# Nanobody substitutions against GABA type A receptor-associated protein

Target, GABA type A receptor-associated protein: MKFLYKEEHPFEKRRSEGEKIRKKYPDRVPVIVEKAPKARIGDLDKKKYLVPSDLTVGQFYFLIRKRIHLRAEDALFFFVNNVIPPTSATMGQLYQEHHEEDFFLYIAYSDESVYGI

Starting nanobody, numbered sequentially along the chain: EVQLVESGGGLVQAGGFLRLSCELRGSTFSNYVVAWFRQAPGKEREFVAGMVGGTYYTEFVKGRFTISRDNAKSTVYLQMSSLKPEDTAIYFCARDLLAFNPRRPSSYDYWGRGTQVTVSS

Backbone model:
Amino acid sequence: MKFLYKEEHPFEKRRSEGEKIRKKYPDRVPVIVEKAPKARIGDLDKKKYLVPSDLTVGQFYFLIRKRIHLRAEDALFFFVNNVIPPTSATMGQLYQEHHEEDFFLYIAYSDESVYGI
Amino acid sequence: EVQLVESGGGLVQAGGFLRLSCELRGSTFSNYVVAWFRQAPGKEREFVAGMVGGTYYTEFVKGRFTISRDNAKSTVYLQMSSLKPEDTAIYFCARDLLAFNPRRPSSYDYWGRGTQVTVSS
Repeated sequence: MKFLYKEEHPFEKRRSEGEKIRKKYPDRVPVIVEKAPKARIGDLDKKKYLVPSDLTVGQFYFLIRKRIHLRAEDALFFFVNNVIPPTSATMGQLYQEHHEEDFFLYIAYSDESVYGI
Repeated sequence: EVQLVESGGGLVQAGGFLRLSCELRGSTFSNYVVAWFRQAPGKEREFVAGMVGGTYYTEFVKGRFTISRDNAKSTVYLQMSSLKPEDTAIYFCARDLLAFNPRRPSSYDYWGRGTQVTVSS
């Protein structure tokens, strides 16, 4: 998956920041959230979040819906490594399984259930 | 709905002390990033102090202000000492569950209405 954050920030800078944040806030995980390509959905004004490890993916859905001002009938899907994560997983579990070498977890969102459509 | 209620502002002479309080009503106070911002007349809102596990301060207040919290009372405090006329402003409490950058106002989704602090020379 492509993320503008990676294009805008060199790997060494991302890795340094992610490592420091993980040491400083061990109960939270650093997460990059971006709109998937071609998605017809509202934008987030911020890409970078520090998310409590014990927050569920389902709870994170609700927080992101609020931030992009989705109506109740609007669809929202998350993608981590091109798959939709289970809503019952914690963000800490998702981070442990899918964080990148820069210590960030990358999540794309879309109005479609398939990434990039 | 979540409400943040600031109190403890007032008029104080230079060199004086104040403690501001921010009560978080309507939700559990456990996992939030909390911060104090201030705004002087004609100026933009600026970061003062924040708490994201640890504490963070703008350079102008380091060593003079202390942020703390009491989870049992759902209250965040800003202890202000050695106050200067330049500290005169409306002080706002803010919070957010997901804030990555505690220094930016746009990182916060809930704000109090503010409490006035006036420091006379």

All structures and effects described here are computed predictions, not measurements, and real binding may differ.

## Gly53Trp

Does Gly53Trp help or harm predicted binding?

Result: It harms. The binder's Gly53, in CDR2, makes no lasting contact with the target, and tryptophan leaves the complex without a reliable pose. The loop may need glycine's flexibility or lack room for a large ring. The starting design remains the running best.

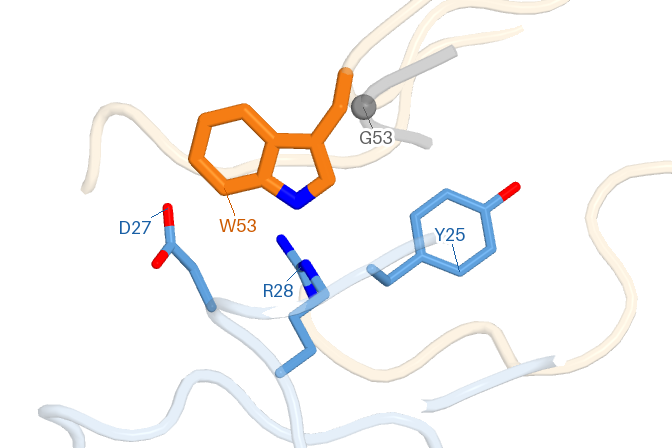
Gly53Trp with target Tyr25, Asp27 and Arg28; in close-ups the old side chain is gray, the new one orange and target residues blue. Here and below, any dashes link polar atoms that lie close in one sampled model; the discussion ignores those that don't recur across predictions.

## Tyr56Trp

Would Tyr56Trp make a stronger or a weaker candidate?

Result: Weaker, the prediction suggests. The binder's Tyr56, also in CDR2, rests against target Lys24 and Tyr25. With tryptophan, the binder cannot be placed with confidence, so a poor fit for the wider ring is only a guess. Tyrosine stays.

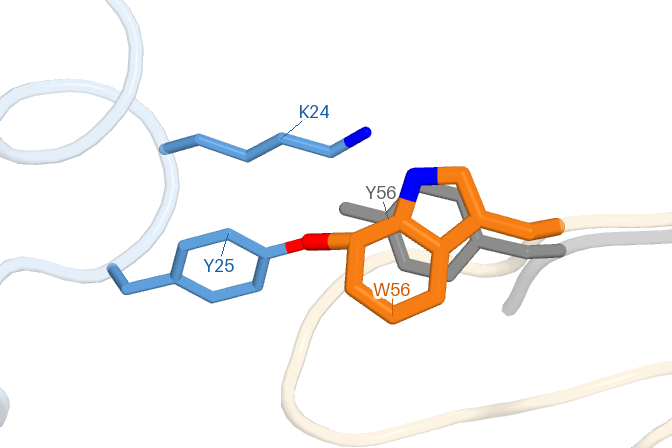
Tyr56Trp with target Lys24 and Tyr25.

## Phe100Asp

After Phe100Asp, is the binder expected to bind more or less avidly?

Result: Less avidly. The binder's Phe100, in CDR3, sits in a largely hydrophobic pocket formed by target Glu17, Ile21, Pro30, Lys48, Tyr49, Leu50 and Phe104. Aspartate yields no dependable pose, probably because a small, charged side chain neither fills the pocket nor tolerates burial. It is dropped.

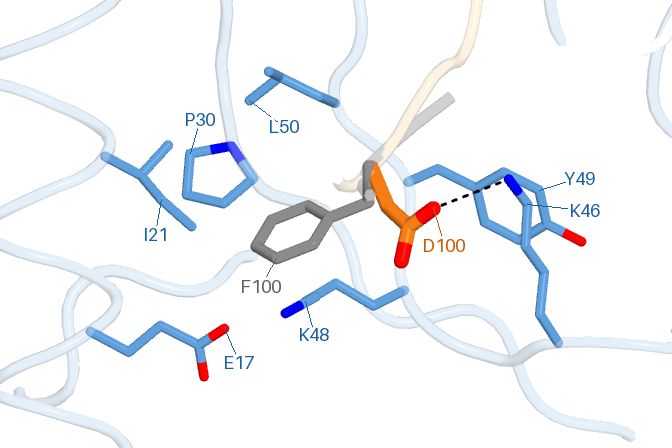
Phe100Asp with target Glu17, Ile21, Pro30, Lys46, Lys48, Tyr49 and Leu50.

## Phe100Thr

Should Phe100Thr be avoided?

Result: Yes, predicted binding drops sharply. The ring's pocket contacts again give way to an uncertain pose. Threonine is uncharged, so lost size and hydrophobic surface seem to matter in their own right. Phenylalanine stays.

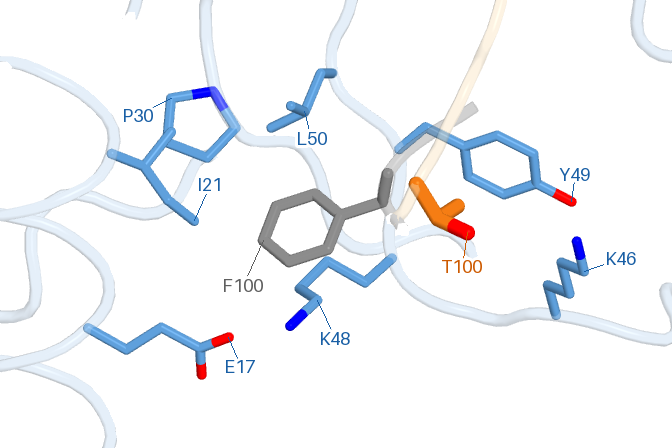
Phe100Thr with target Glu17, Ile21, Pro30, Lys46, Lys48, Tyr49 and Leu50.

## Val52Met

Would Val52Met bind better or worse than the running best?

Result: Better, as modelled. The binder's Val52, in CDR2, packs against target Tyr25. Methionine keeps that contact and also reaches target Leu50, suggesting that a longer, flexible nonpolar chain covers this patch more fully. This candidate becomes the running best.

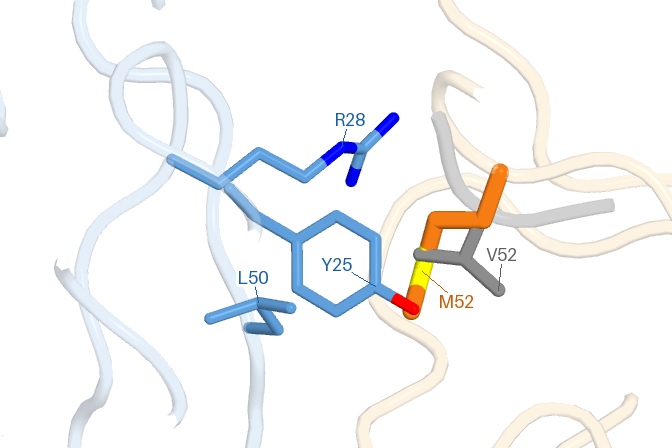
Val52Met with target Tyr25, Arg28 and Leu50.

## Phe100Asp with Met52 in place

Does Phe100Asp help or harm predicted binding in this new background?

Result: It harms. This time a pose emerges: the binder's Asp100 forms a salt bridge with target Lys46 and leans on Lys48, but gives up the rest of the pocket. Target Lys46 also loses its hydrogen bond to the backbone of binder Ser106 and its salt bridge to binder Asp109. The new ion pair appears to be poor compensation, and Phe100 stays.

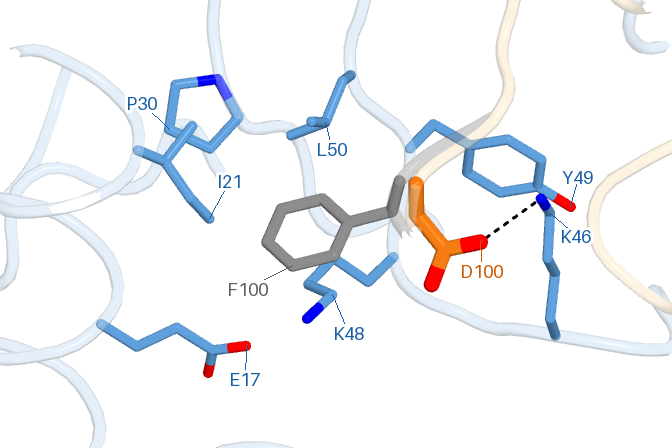
Phe100Asp with target Glu17, Ile21, Pro30, Lys46, Lys48, Tyr49 and Leu50.

## Asn31Trp

Would Asn31Trp make a stronger or a weaker candidate?

Result: Weaker, by the prediction. The binder's Asn31, in CDR1, hydrogen-bonds through its backbone to target Arg28. Tryptophan keeps that bond and adds packing on target Pro52, Leu55 and Gln59. These contacts do not explain the decline, but show that touching more of the target need not help. Asparagine stays.

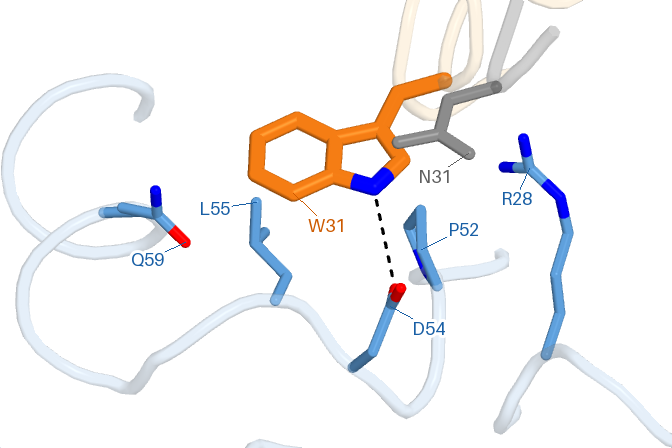
Asn31Trp with target Arg28, Pro52, Asp54, Leu55 and Gln59.

## Asp109Ser

After Asp109Ser, is the binder expected to bind more or less avidly?

Result: Apparently neither. The binder's Asp109, in CDR3, forms salt bridges with target Lys46 and Arg67, whereas serine only grazes Arg67. Those bridges seem to add little overall, perhaps because water competes for the charges. The running best is unchanged.

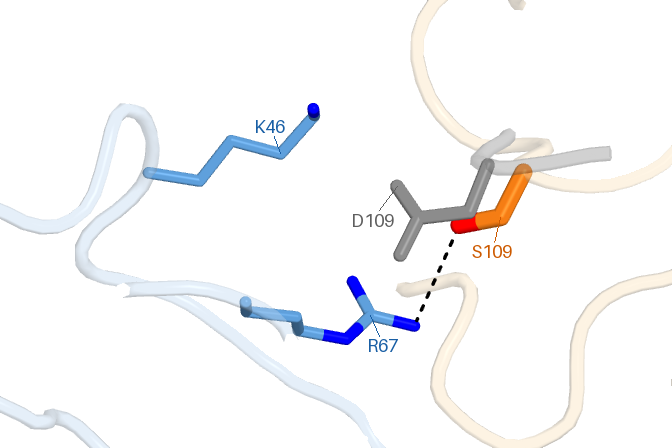
Asp109Ser with target Lys46 and Arg67.

## Phe100Leu

Should Phe100Leu be avoided?

Result: Yes, modelled binding falls. Of the target pocket that phenylalanine occupies, leucine contacts only Lys48 and Tyr49, and binder Asp109 loses its bridge to target Lys46. Hydrophobicity alone seems insufficient without the reach and flat face of a ring. Leucine is dropped.

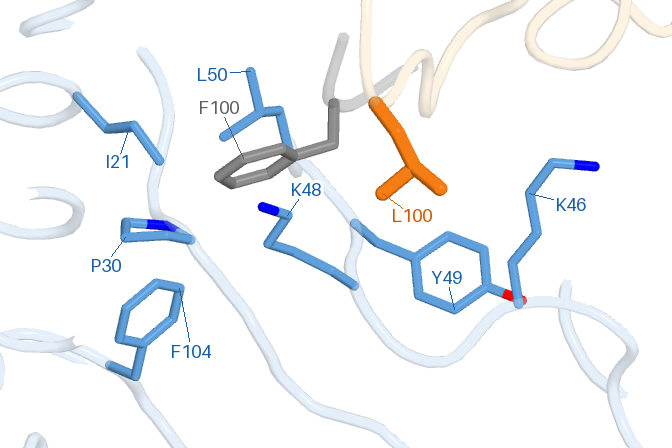
Phe100Leu with target Ile21, Pro30, Lys46, Lys48, Tyr49, Leu50 and Phe104.

## Phe100Trp

Would Phe100Trp bind better or worse than the running best?

Result: Better, in the prediction. Tryptophan contacts the same target pocket residues as phenylalanine, and its larger ring probably fills the space more completely. The gain comes even though binder Asp109 loses its bridge to target Lys46. Trp100 joins Met52 in the running best.

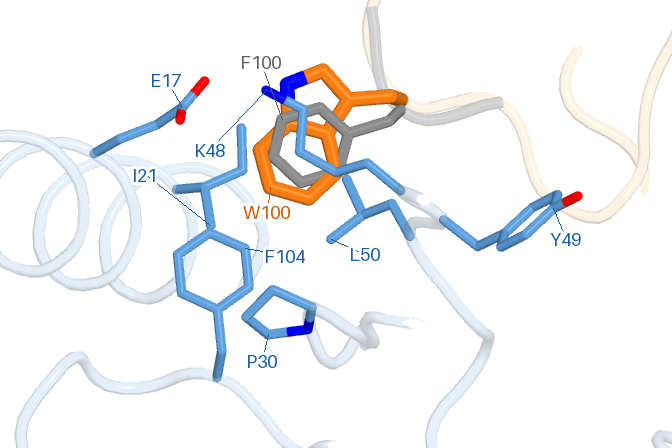
Phe100Trp with target Glu17, Ile21, Pro30, Lys48, Tyr49, Leu50 and Phe104.

## Ala99Pro

Does Ala99Pro help or harm predicted binding?

Result: It harms. The binder's Ala99, in CDR3, only brushes target Leu50, and proline brushes Leu50 and Arg28. Binder Asp109 regains its bridge to target Lys46, but binder Met52 leaves target Leu50 and binder Tyr56 leaves target Lys24. Proline's rigid backbone may shift how the loops sit. Alanine stays.

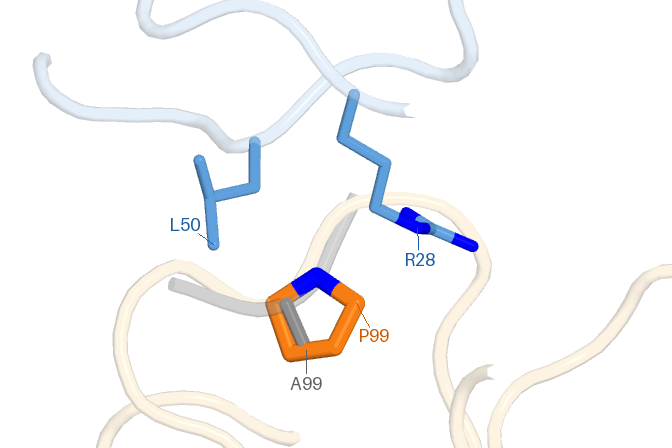
Ala99Pro with target Arg28 and Leu50.

## Asp96Tyr

Would Asp96Tyr make a stronger or a weaker candidate?

Result: Much weaker, as computed. The binder's Asp96, in CDR3, forms a salt bridge with target Arg67. Tyrosine hydrogen-bonds to that arginine and packs against it, while binder Phe29 gains contact with target Gln59. Neither seems to replace the charge pairing, though the added bulk may also be at fault. Aspartate stays.

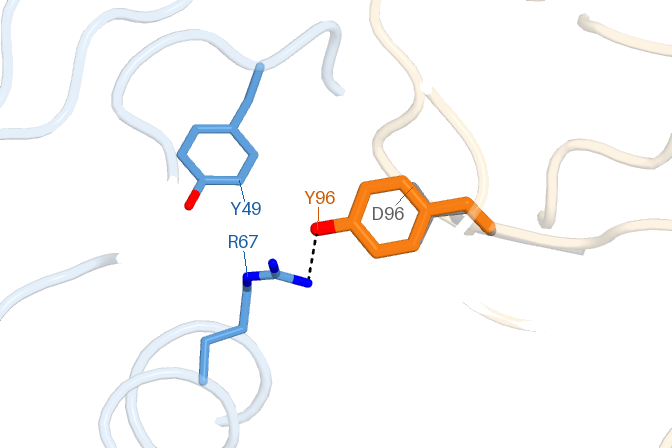
Asp96Tyr with target Tyr49 and Arg67.

## Ser107Glu

After Ser107Glu, is the binder expected to bind more or less avidly?

Result: More avidly. The binder's Ser107, in CDR3, scarcely meets target Lys46, while glutamate has the length and charge to form a salt bridge with it. That appears to outweigh losing the backbone hydrogen bond from binder Ser106 to the same lysine and the packing of binder Tyr56 on target Lys24. Glu107 is carried forward.

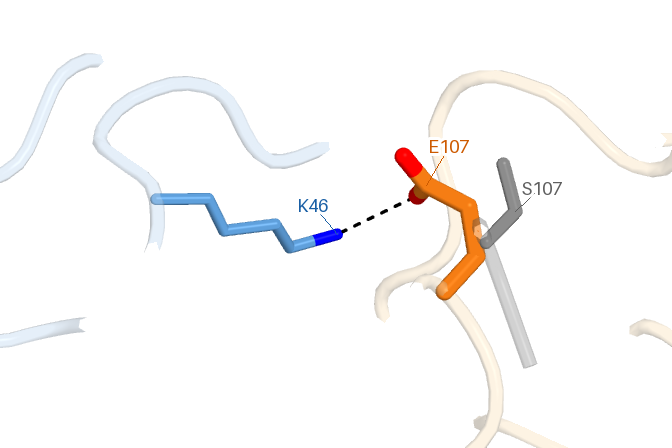
Ser107Glu with target Lys46.

## Leu97Phe + Tyr110Leu

Should Leu97Phe + Tyr110Leu be avoided?

Result: Not necessarily; the pair is predicted to be neutral. At binder position 97 in CDR3, phenylalanine keeps the backbone hydrogen bond to target Arg28 and trades packing on target Pro52 for Leu63. At binder position 110, leucine loses tyrosine's contact with target Lys66. Binder Tyr56 also gains packing on target Tyr25. The substitutions could each be neutral or could cancel out, and neither is kept.

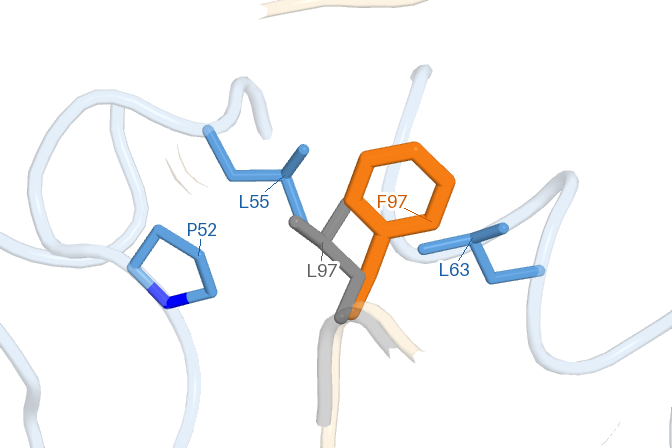
Leu97Phe with target Pro52, Leu55 and Leu63.

## Val34Ser + Asp109Met

Would Val34Ser + Asp109Met bind better or worse than the running best?

Result: Better, as modelled. Binder position 34, in CDR1, has no stable target contact before or after. The binder's Asp109 by now only skims target Lys66 and Arg67, while methionine packs against both, plausibly along their nonpolar stems. Binder Leu97 also moves from target Pro52 to Leu63. The new packing could explain the gain, but neither substitution is tested alone, and Ser34 might act indirectly. Both enter the running best.

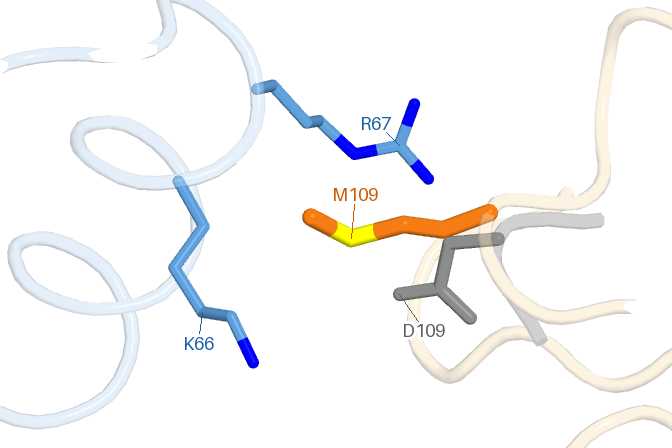
Asp109Met with target Lys66 and Arg67.

## Met52Ala + Glu107Ser

Does Met52Ala + Glu107Ser help or harm predicted binding?

Result: It harms. The binder's Met52 lies against target Tyr25 and Leu50, while alanine just grazes Tyr25. Serine at binder position 107 gives up glutamate's packing and salt bridge with target Lys46. Binder Leu98 gains contact with target Arg67, and binder Ser106 recovers its backbone bond to target Lys46, apparently without making up the loss. The decline fits the earlier gains at both positions but cannot be divided between them. Met52 and Glu107 stay.

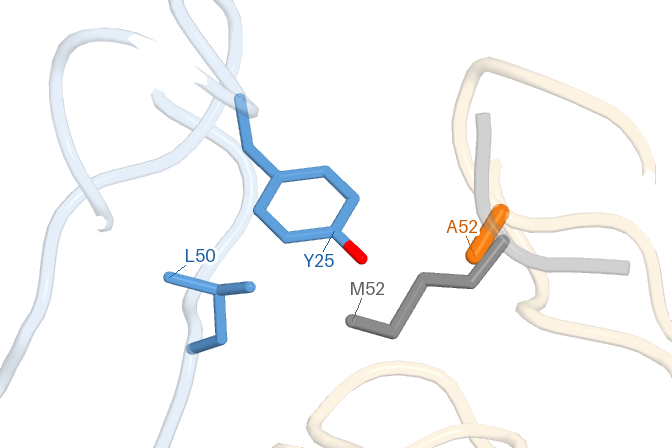
Met52Ala with target Tyr25 and Leu50.

## Leu97Thr

Would Leu97Thr make a stronger or a weaker candidate?

Result: Neither; it is predicted to be about equivalent. Threonine preserves leucine's backbone hydrogen bond to target Arg28 and its packing on target Leu63, and adds target Pro52. Binder Phe29 picks up target Phe62 and Leu63. The backbone bond survives with every side chain tried here, which may explain the tolerance. Leucine stays.

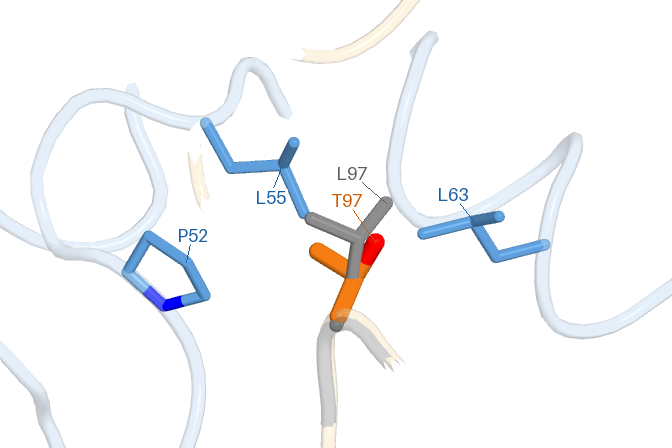
Leu97Thr with target Pro52, Leu55 and Leu63.

## The final design

The best design overall carries Val34Ser + Val52Met + Phe100Trp + Ser107Glu + Asp109Met. It is predicted to bind far better than the starting nanobody, with a confidently modelled interface.

Final sequence: EVQLVESGGGLVQAGGFLRLSCELRGSTFSNYVSAWFRQAPGKEREFVAGMMGGTYYTEFVKGRFTISRDNAKSTVYLQMSSLKPEDTAIYFCARDLLAWNPRRPSEYMYWGRGTQVTVSS

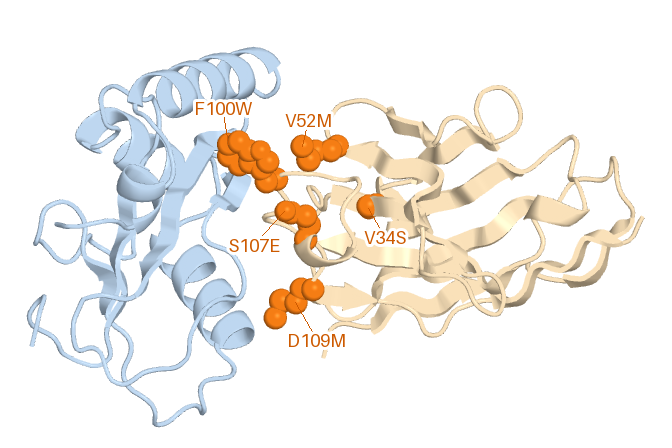
The whole final complex, with the target pale blue, the binder pale orange and side chains that differ from the start as orange spheres.

## What this target wants from a binder

The predictions favor an interface built around CDR3. Binder position 100 needs a large aromatic side chain for the pocket lined by target Ile21, Pro30, Leu50 and Phe104, with tryptophan ahead of phenylalanine. Binder Leu98 lies against target Tyr49, Val51, Phe60 and Leu63 and pairs its backbone with target Leu50. It looks like a second hydrophobic anchor, although it is never varied.

Acidic side chains are favored at binder position 96, facing target Arg67, and at 107, facing target Lys46. The charge at binder position 109 seems dispensable, and methionine there does well alongside Ser34. In CDR2, methionine at 52 suits target Tyr25 and Leu50. Binder positions 31 and 97 hold target Arg28 through their backbones, and 97 accepts more than one kind of side chain.

The predictions argue against aspartate, threonine or leucine at binder position 100, tyrosine at 96, proline at 99, and tryptophan at 31, 53 or 56. Extra bulk is favored where the target appears to have room to receive it, and added contacts alone do not ensure a gain.